A binder for the UPF0250 protein Pfl01_4965 of Pseudomonas fluorescens had to cover exposed nonpolar side chains on a set of β-strands while also accommodating the polar and charged groups among them, on an adjoining loop and on a flanking helix. All structures and binding outcomes described here were computed, and none was measured in an experiment.

The target sequence was: MTDTEVKAPKIEFPQVDYPVKVISDTGVGNKDKIIDIVKKHARINDERVDERQSSNGKYTTIQLHIVATDQDQLYNINSELRATGFVHMVL

The starting 75-residue minibinder was: SLLTVDEAMDKIVAAVKQGNEKKLVKVVVKLLEILDGDEEFDDEDDFEEDYEELLGKIDEPALQSAKEYAKKAAQ

The predicted pose of the binder on its target:
Amino acid sequence: MTDTEVKAPKIEFPQVDYPVKVISDTGVGNKDKIIDIVKKHARINDERVDERQSSNGKYTTIQLHIVATDQDQLYNINSELRATGFVHMVL
Amino acid sequence: SLLTVDEAMDKIVAAVKQGNEKKLVKVVVKLLEILDGDEEFDDEDDFEEDYEELLGKIDEPALQSAKEYAKKAAQ
């Protein structure tokens, strides 16, 4: 067993610096669309946005930091990002 | 050899096609580490790795996201 007693940790909201990692197709404007979607659901720390391309340039990986307020917010972000068609994973 | 994001994405698809949940979780954990700036290698067996420890490194929504990606890509 891991060093945790329970796999469902007791998360107290808000979490003021919650990381969200997004893997999307590389494409002009995709980062801006991702940020716009996340901003509909959460405050973002604009100073902590990281964007990188994968080795062959096929994917763009973006790390955001949000104020997470509840689990439904996180699921809604994930769902709406994936609905774009160019976002593959939200980790 | 070093594992890239590009290769990890393909391996996630392969793991889901094979029904290999442990491999899926292992590759997603490696992908998370790559995204944080670590180097990962693809040439080790996972026979000694603790599945419960690996699973503890991933949120359920994140794992679900990877499964949904793989199902879509495998169509």

In the starting model, binder M9, L31, L32, L35 and Y69 covered a patch formed by target I23, M89, L91 and their neighbours. Binder D6 hydrogen-bonded to the target's S54–N56 loop, while binder D36 and E68 formed salt bridges with target K21 and R82, respectively. Each variant was made from, and compared with, the best design so far, called the template. All substitutions were in the binder.

The first variant combined D59P, A62S and Y69F. Loop residue D59 had hydrogen-bonded to target Y18. In helix 4, A62 had rested on target L91, and Y69 had lain against target H88 and M89 while hydrogen-bonding to target Y59. Predicted affinity was slightly higher, and the variant became the template. Both hydrogen bonds were gone and P59 only grazed the target, but S62 and F69 preserved the packing. Those bonds therefore seemed dispensable, although the gain could not be assigned to one substitution.

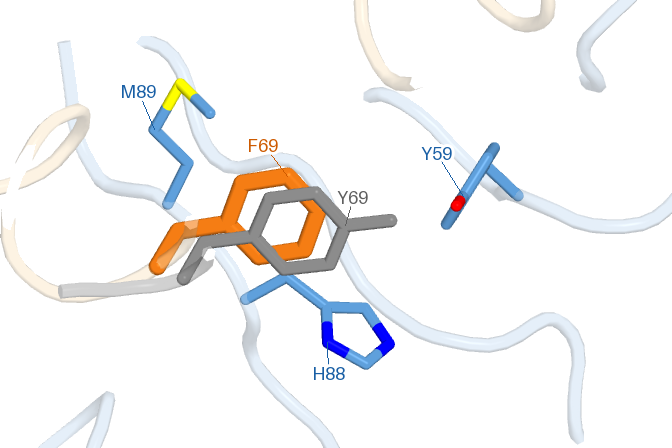
Y69F is shown beside target Y59, H88 and M89, with the old side chain gray, the new one orange and target residues blue. Dashes in these pictures mark polar contacts in a single prediction; the text follows the consensus of the predictions, so the two can differ.

L24F enlarged a helix 2 side chain that had no lasting contact with the target. The modelled interface improved, and F24 was carried forward. The phenylalanine made no stable contact either, but binder M9 now reached target H88 and binder E68 hydrogen-bonded to target N78. The ring may have acted indirectly, by adjusting how the binder's helices packed together.

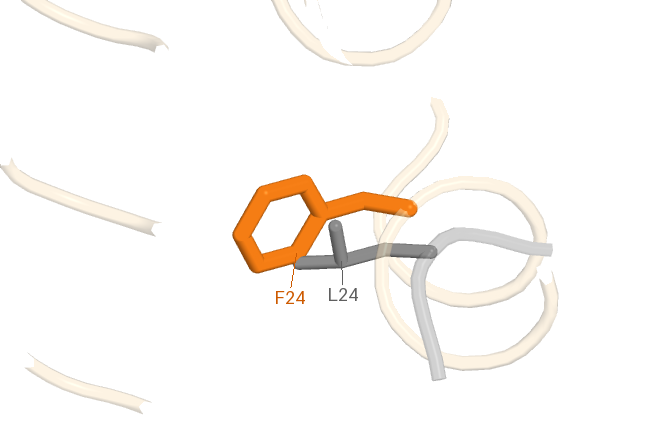
L24F is shown with no target residue near enough to draw.

E39G and D43E altered two acidic loop residues, neither of which engaged the target. Predicted affinity was essentially unchanged, and the template was retained. Both new residues also stayed out of the interface, which probably explained the tolerance.

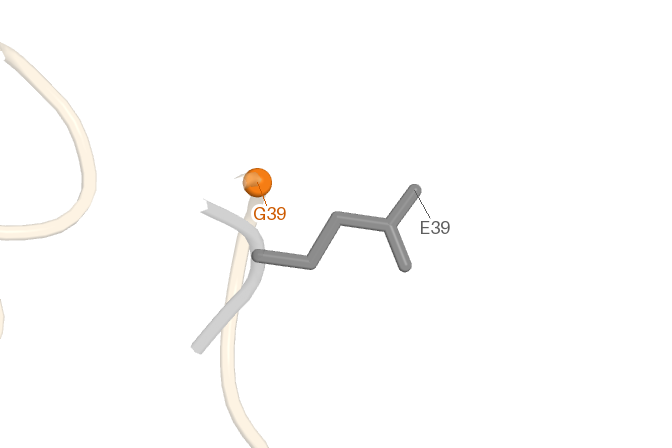
E39G is shown without target residues, as none lay nearby.

Another variant carried D36E, E60I and E68Y. D36 had paired with target K21, E60 in helix 4 had brushed target Q71 and Y75, and E68 had bonded to target N78 and R82. Predicted affinity was far lower. I60 settled against target A8 and Y75, while E36 and Y68 still touched K21 and R82 but formed no salt bridges. Losing both ion pairs was a plausible cause: tyrosine lacks the charge, and glutamate holds it one methylene farther out than aspartate does.

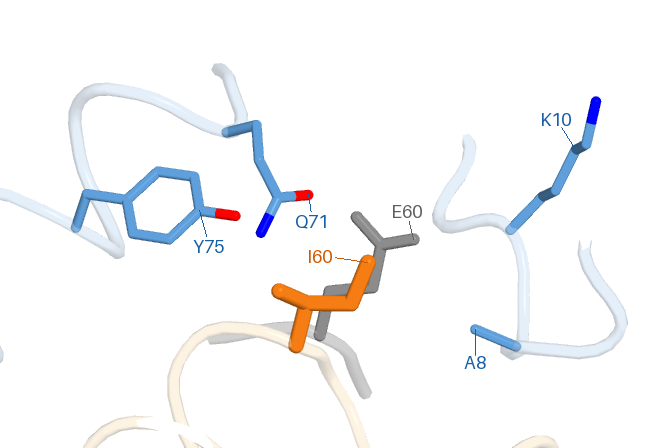
E60I is shown with target A8, K10, Q71 and Y75.

D38T, E53A and E60P removed carboxylates from a loop, helix 3 and helix 4. Of the three original residues, only E60 had touched the target, and lightly. The modelled interface deteriorated severely. No reliable binding arrangement emerged, so new contacts could not be assessed. A proline between binder P59 and P61 may have overconstrained the backbone, but the other substitutions could also have contributed.

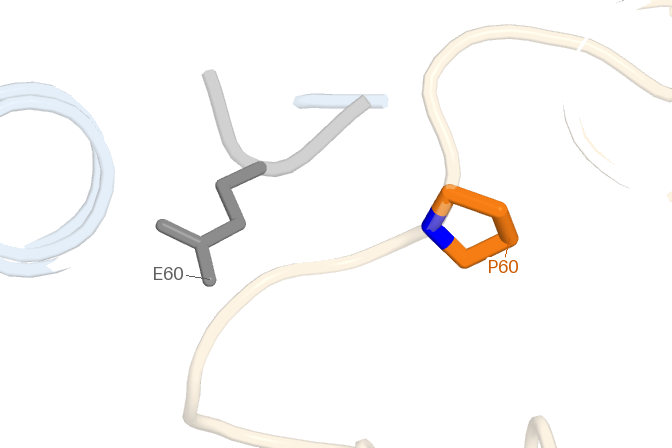
E60P is shown with the old binder superimposed on the new pose and no target residue within drawing range.

P61L was paired with the reversion F69Y. In helix 4, P61 had nestled against target Q71, L74 and Y75, and F69 against target H88 and M89. The pair made little difference to predicted binding and was not adopted. L61 contacted target L74, Y75 and N78, while Y69 kept the same partners as F69. Each position apparently accepted a side chain of similar character, nonpolar at 61 and aromatic at 69.

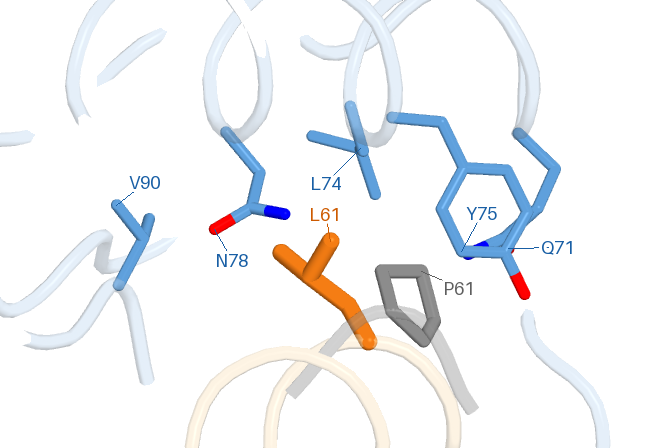
P61L is shown with target Q71, L74, Y75, N78 and V90.

V5Q replaced a helix 1 valine that had sat against target S54 and T61. Predicted affinity held level, leaving the template as it was. Glutamine still touched S54 and hydrogen-bonded to T61, but some packing elsewhere disappeared, including that of binder L31 with target I23. The gains and losses may have cancelled.

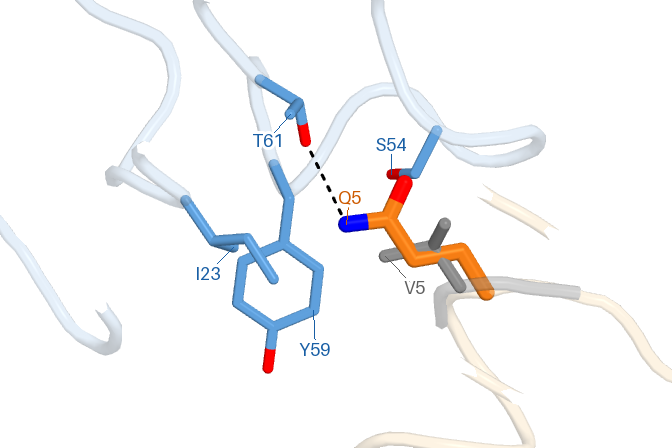
V5Q is shown with target I23, S54, Y59 and T61.

V5Q then appeared with S65V and F69I in helix 4. S65 had hydrogen-bonded to target N78 and the backbone of target V90, and F69 had covered target H88 and M89. This combination was predicted to diminish binding greatly. The binder shifted: Q5 again bonded to target T61, V65 lay against target R82, and I69 had no stable partner. Since V5Q alone had been tolerated, the likelier cause was loss of the serine hydroxyl, the aromatic ring or both.

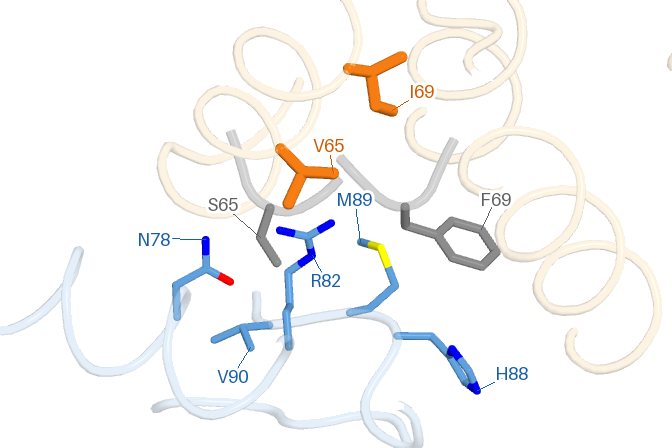
S65V and F69I are shown with target N78, R82, H88, M89 and V90.

E33Y in helix 2, D50P in a loop and G56A in helix 3 changed residues with no persistent target partners. Predicted affinity was probably lower, and the variant was set aside. Y33 and P50 stayed off the target, A56 skimmed target K7, A8 and P9, and binder M9 and L31 lost touch with target H88 and M89, respectively. These small changes offered no clear explanation.

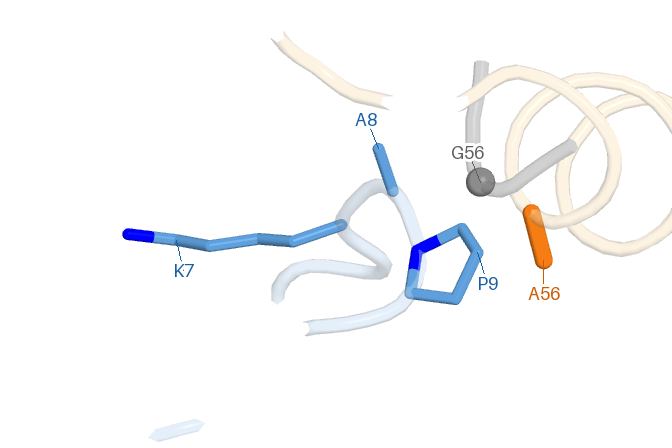
G56A is shown with target K7, A8 and P9.

V5N and P61E put polar groups where valine had met target S54 and T61 and proline had met target Q71, L74 and Y75. The modelled interface deteriorated sharply. N5 made the same contacts as the tolerated Q5, whereas E61 lay against L74 and Y75. Shielding a carboxylate from water without a compensating charge is costly, so P61E was the stronger suspect, although it was not tested alone.

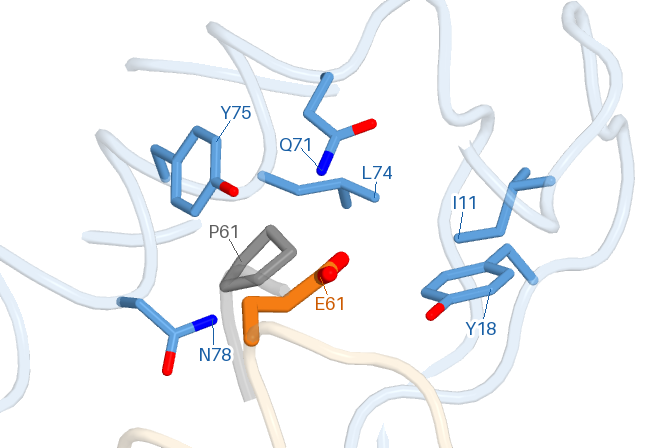
P61E is shown with target I11, Y18, Q71, L74, Y75 and N78.

E60D, S62I and A66Y all fell in helix 4, where E60 had been at the interface's edge, S62 had touched target L91 and A66 had touched target M89. Predicted affinity was much lower. D60 grazed target Q71 and I62 reached target V90 and L91, but Y66 lost its hold on M89. The larger side chains at 62 and 66 may not have fitted where the helix approached the strand.

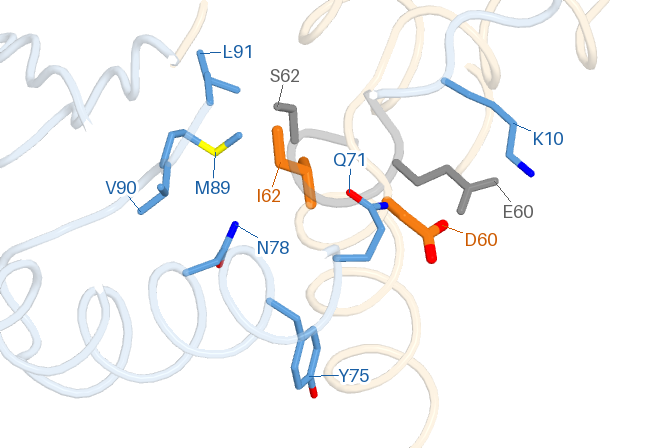
S62I and E60D are shown with target K10, Q71, Y75, N78, M89, V90 and L91.

L35E was combined with G56W. In helix 2, L35 had spanned target K21, I23 and T61, while G56 had lacked a regular partner. The pair was predicted to diminish binding severely. E35 made only glancing contacts, W56 leaned on target K7 and A8, and the salt bridge from binder D36 to K21 vanished. Even near a lysine, glutamate seemed unable to replace leucine's nonpolar packing, though the bulky tryptophan may have shared responsibility.

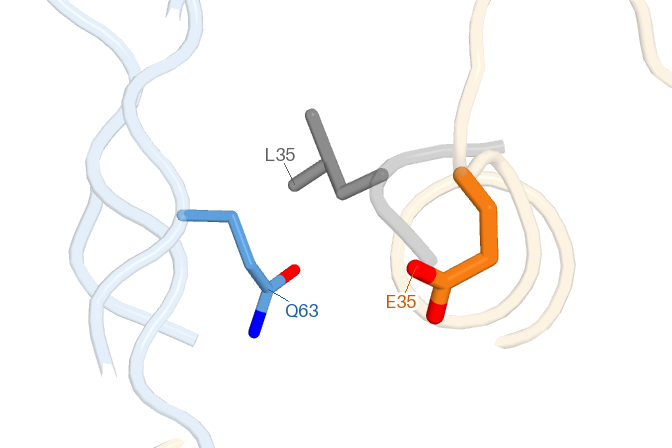
L35E is shown with target Q63, the old binder being overlaid on the new pose.

L32N introduced an amide in helix 2 where leucine had contacted target L91. The modelled interface was about as good as before, and the template stood. N32 kept the L91 contact and hydrogen-bonded to target K21, but binder S65 and E68 lost their hydrogen bonds to target N78, perhaps offsetting the new bond.

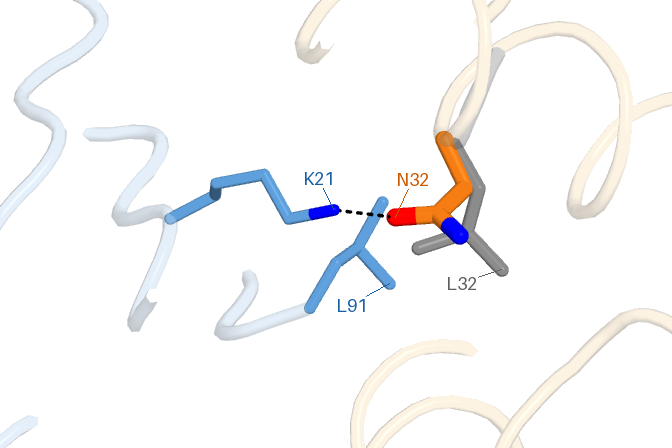
L32N is shown with target K21 and L91.

L32N recurred alongside K26E, also in helix 2. L32 had rested on target L91, whereas K26 had made no sustained contact. Together they were predicted to boost binding slightly, and both entered the template. N32 again bonded to target K21, and E26 remained outside the interface. Comparison with L32N alone pointed to K26E as the source of the small gain, at least in this pairing. The contacts did not show why, though the charge reversal could have acted within the binder or at long range.

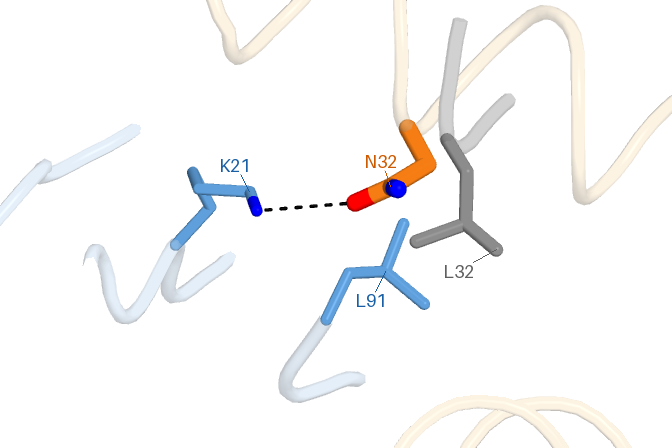
L32N, here accompanied by K26E, is shown with target K21 and L91.

E7K reversed a charge in helix 1, at a position with no enduring target contact. Predicted affinity scarcely moved, and the substitution was not kept. The lysine found no partner either, suggesting that the sign of this charge mattered little.

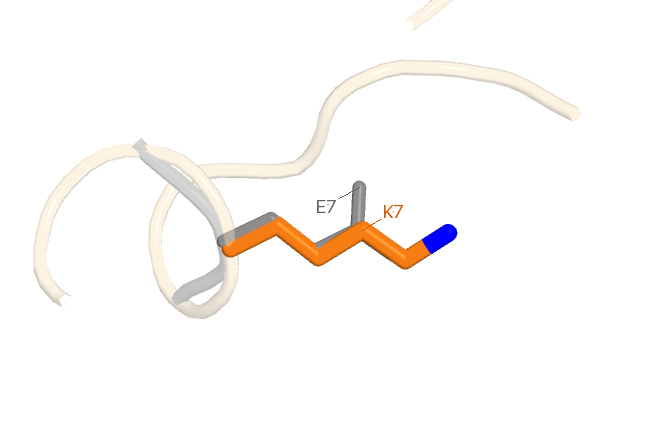
E7K is shown with no target residue close enough to include.

E39G, E53A and G56A changed a loop residue and two helix 3 residues, none of which had consistently met the target. The modelled interface deteriorated. G39 stayed clear, the alanines lightly touched the target's V6–P9 segment, and binder E68 lost its salt bridge with target R82. Because E39G had been tolerated earlier, the helix 3 substitutions seemed more likely to be responsible. Every variant that replaced G56 had fared worse or probably worse, but always with other substitutions present.

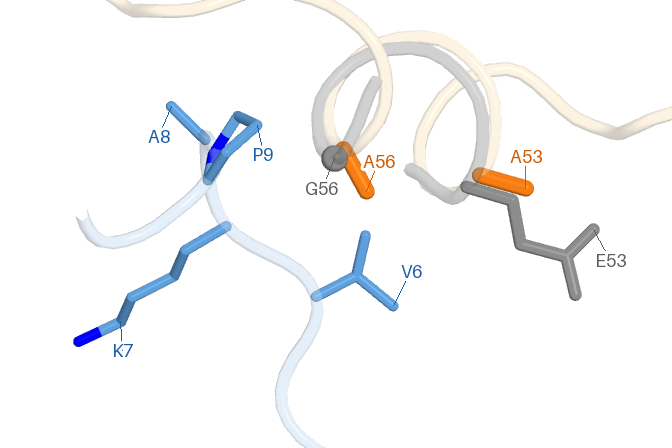
G56A and E53A are shown with target V6, K7, A8 and P9.

T4S, D6Y and E53N were made together. T4 had touched target S55, D6 had hydrogen-bonded to target S54 and N56 and to the backbone of S55 and N56, and E53 had lacked a partner. Predicted affinity fell far below the template's. Y6 lay against target Y59 with none of those bonds, S4 only brushed S55, and N53 stayed uninvolved. Binder V5 also lost its packing. The likeliest explanation was that tyrosine could not replace a compact carboxylate accepting hydrogen bonds from the loop.

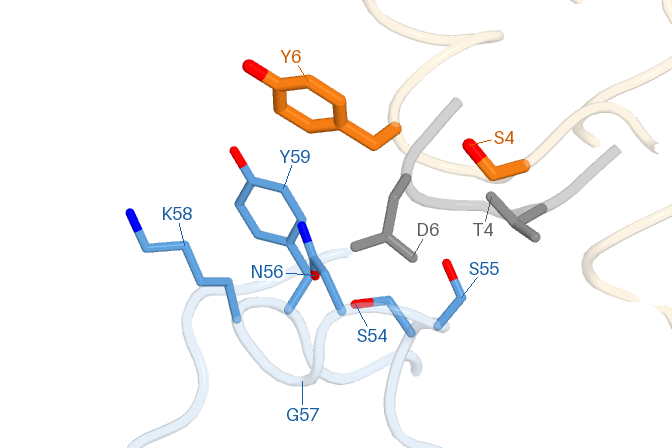
D6Y and T4S are shown with target S54, S55, N56, G57, K58 and Y59.

K57M removed a charge from a helix 3 residue that had not engaged the target. Modelled binding was much the same, so the template was retained. M57 made no lasting contact, and new interactions between nearby binder residues and target K7 and K10 may have been balanced by losses at target N56, N78 and R82.

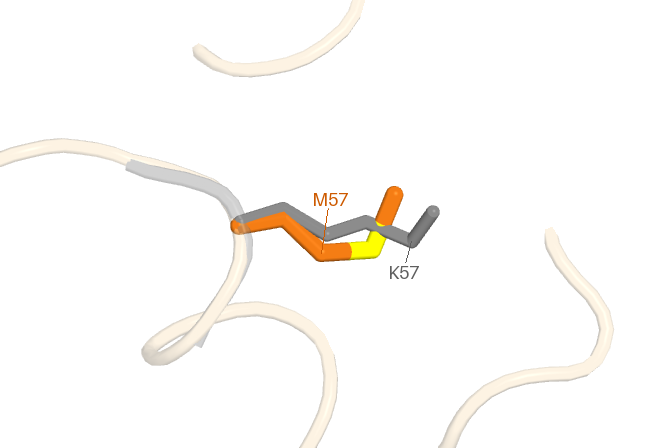
K57M is shown alone, since no target residue lay close by.

The best design overall carried L24F, K26E, L32N, D59P, A62S and Y69F. Its predicted affinity was far higher than that of the starting design, and its interface was modelled with confidence.

Its sequence was: SLLTVDEAMDKIVAAVKQGNEKKFVEVVVKLNEILDGDEEFDDEDDFEEDYEELLGKIPEPSLQSAKEFAKKAAQ

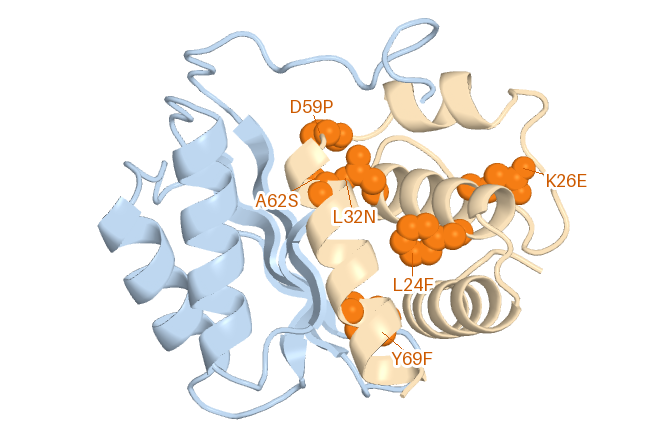
The whole final complex is shown with the target pale blue, the binder pale orange and the side chains that differ from the start as orange spheres.

Taken together, the predictions favored a nonpolar centre, with binder M9, L31 and L35 gathered around target I23 and an aromatic ring at binder position 69 over target H88 and M89. They also favored proline or leucine at binder position 61, against target L74 and Y75, and small side chains at binder positions 62 and 66. Around this centre, the preferred polar groups were binder D6 at the target's S54–N56 loop, binder S65 at the backbone of target V90, and binder D36 and E68 opposite target K21 and R82. Binder position 5 accepted valine or glutamine and position 32 leucine or asparagine, while F24 and possibly E26 helped from outside the interface.

Predicted binding suffered in variants that put a carboxylate at binder position 35 or 61, added bulk at 62 and 66, disrupted those polar pairings, or replaced G56 or E60. Because these substitutions came in combinations, each individual caution remained an inference. An added hydrogen bond did not by itself raise predicted affinity, and the models favored binders that kept the nonpolar patch covered with the surrounding polar anchors in place.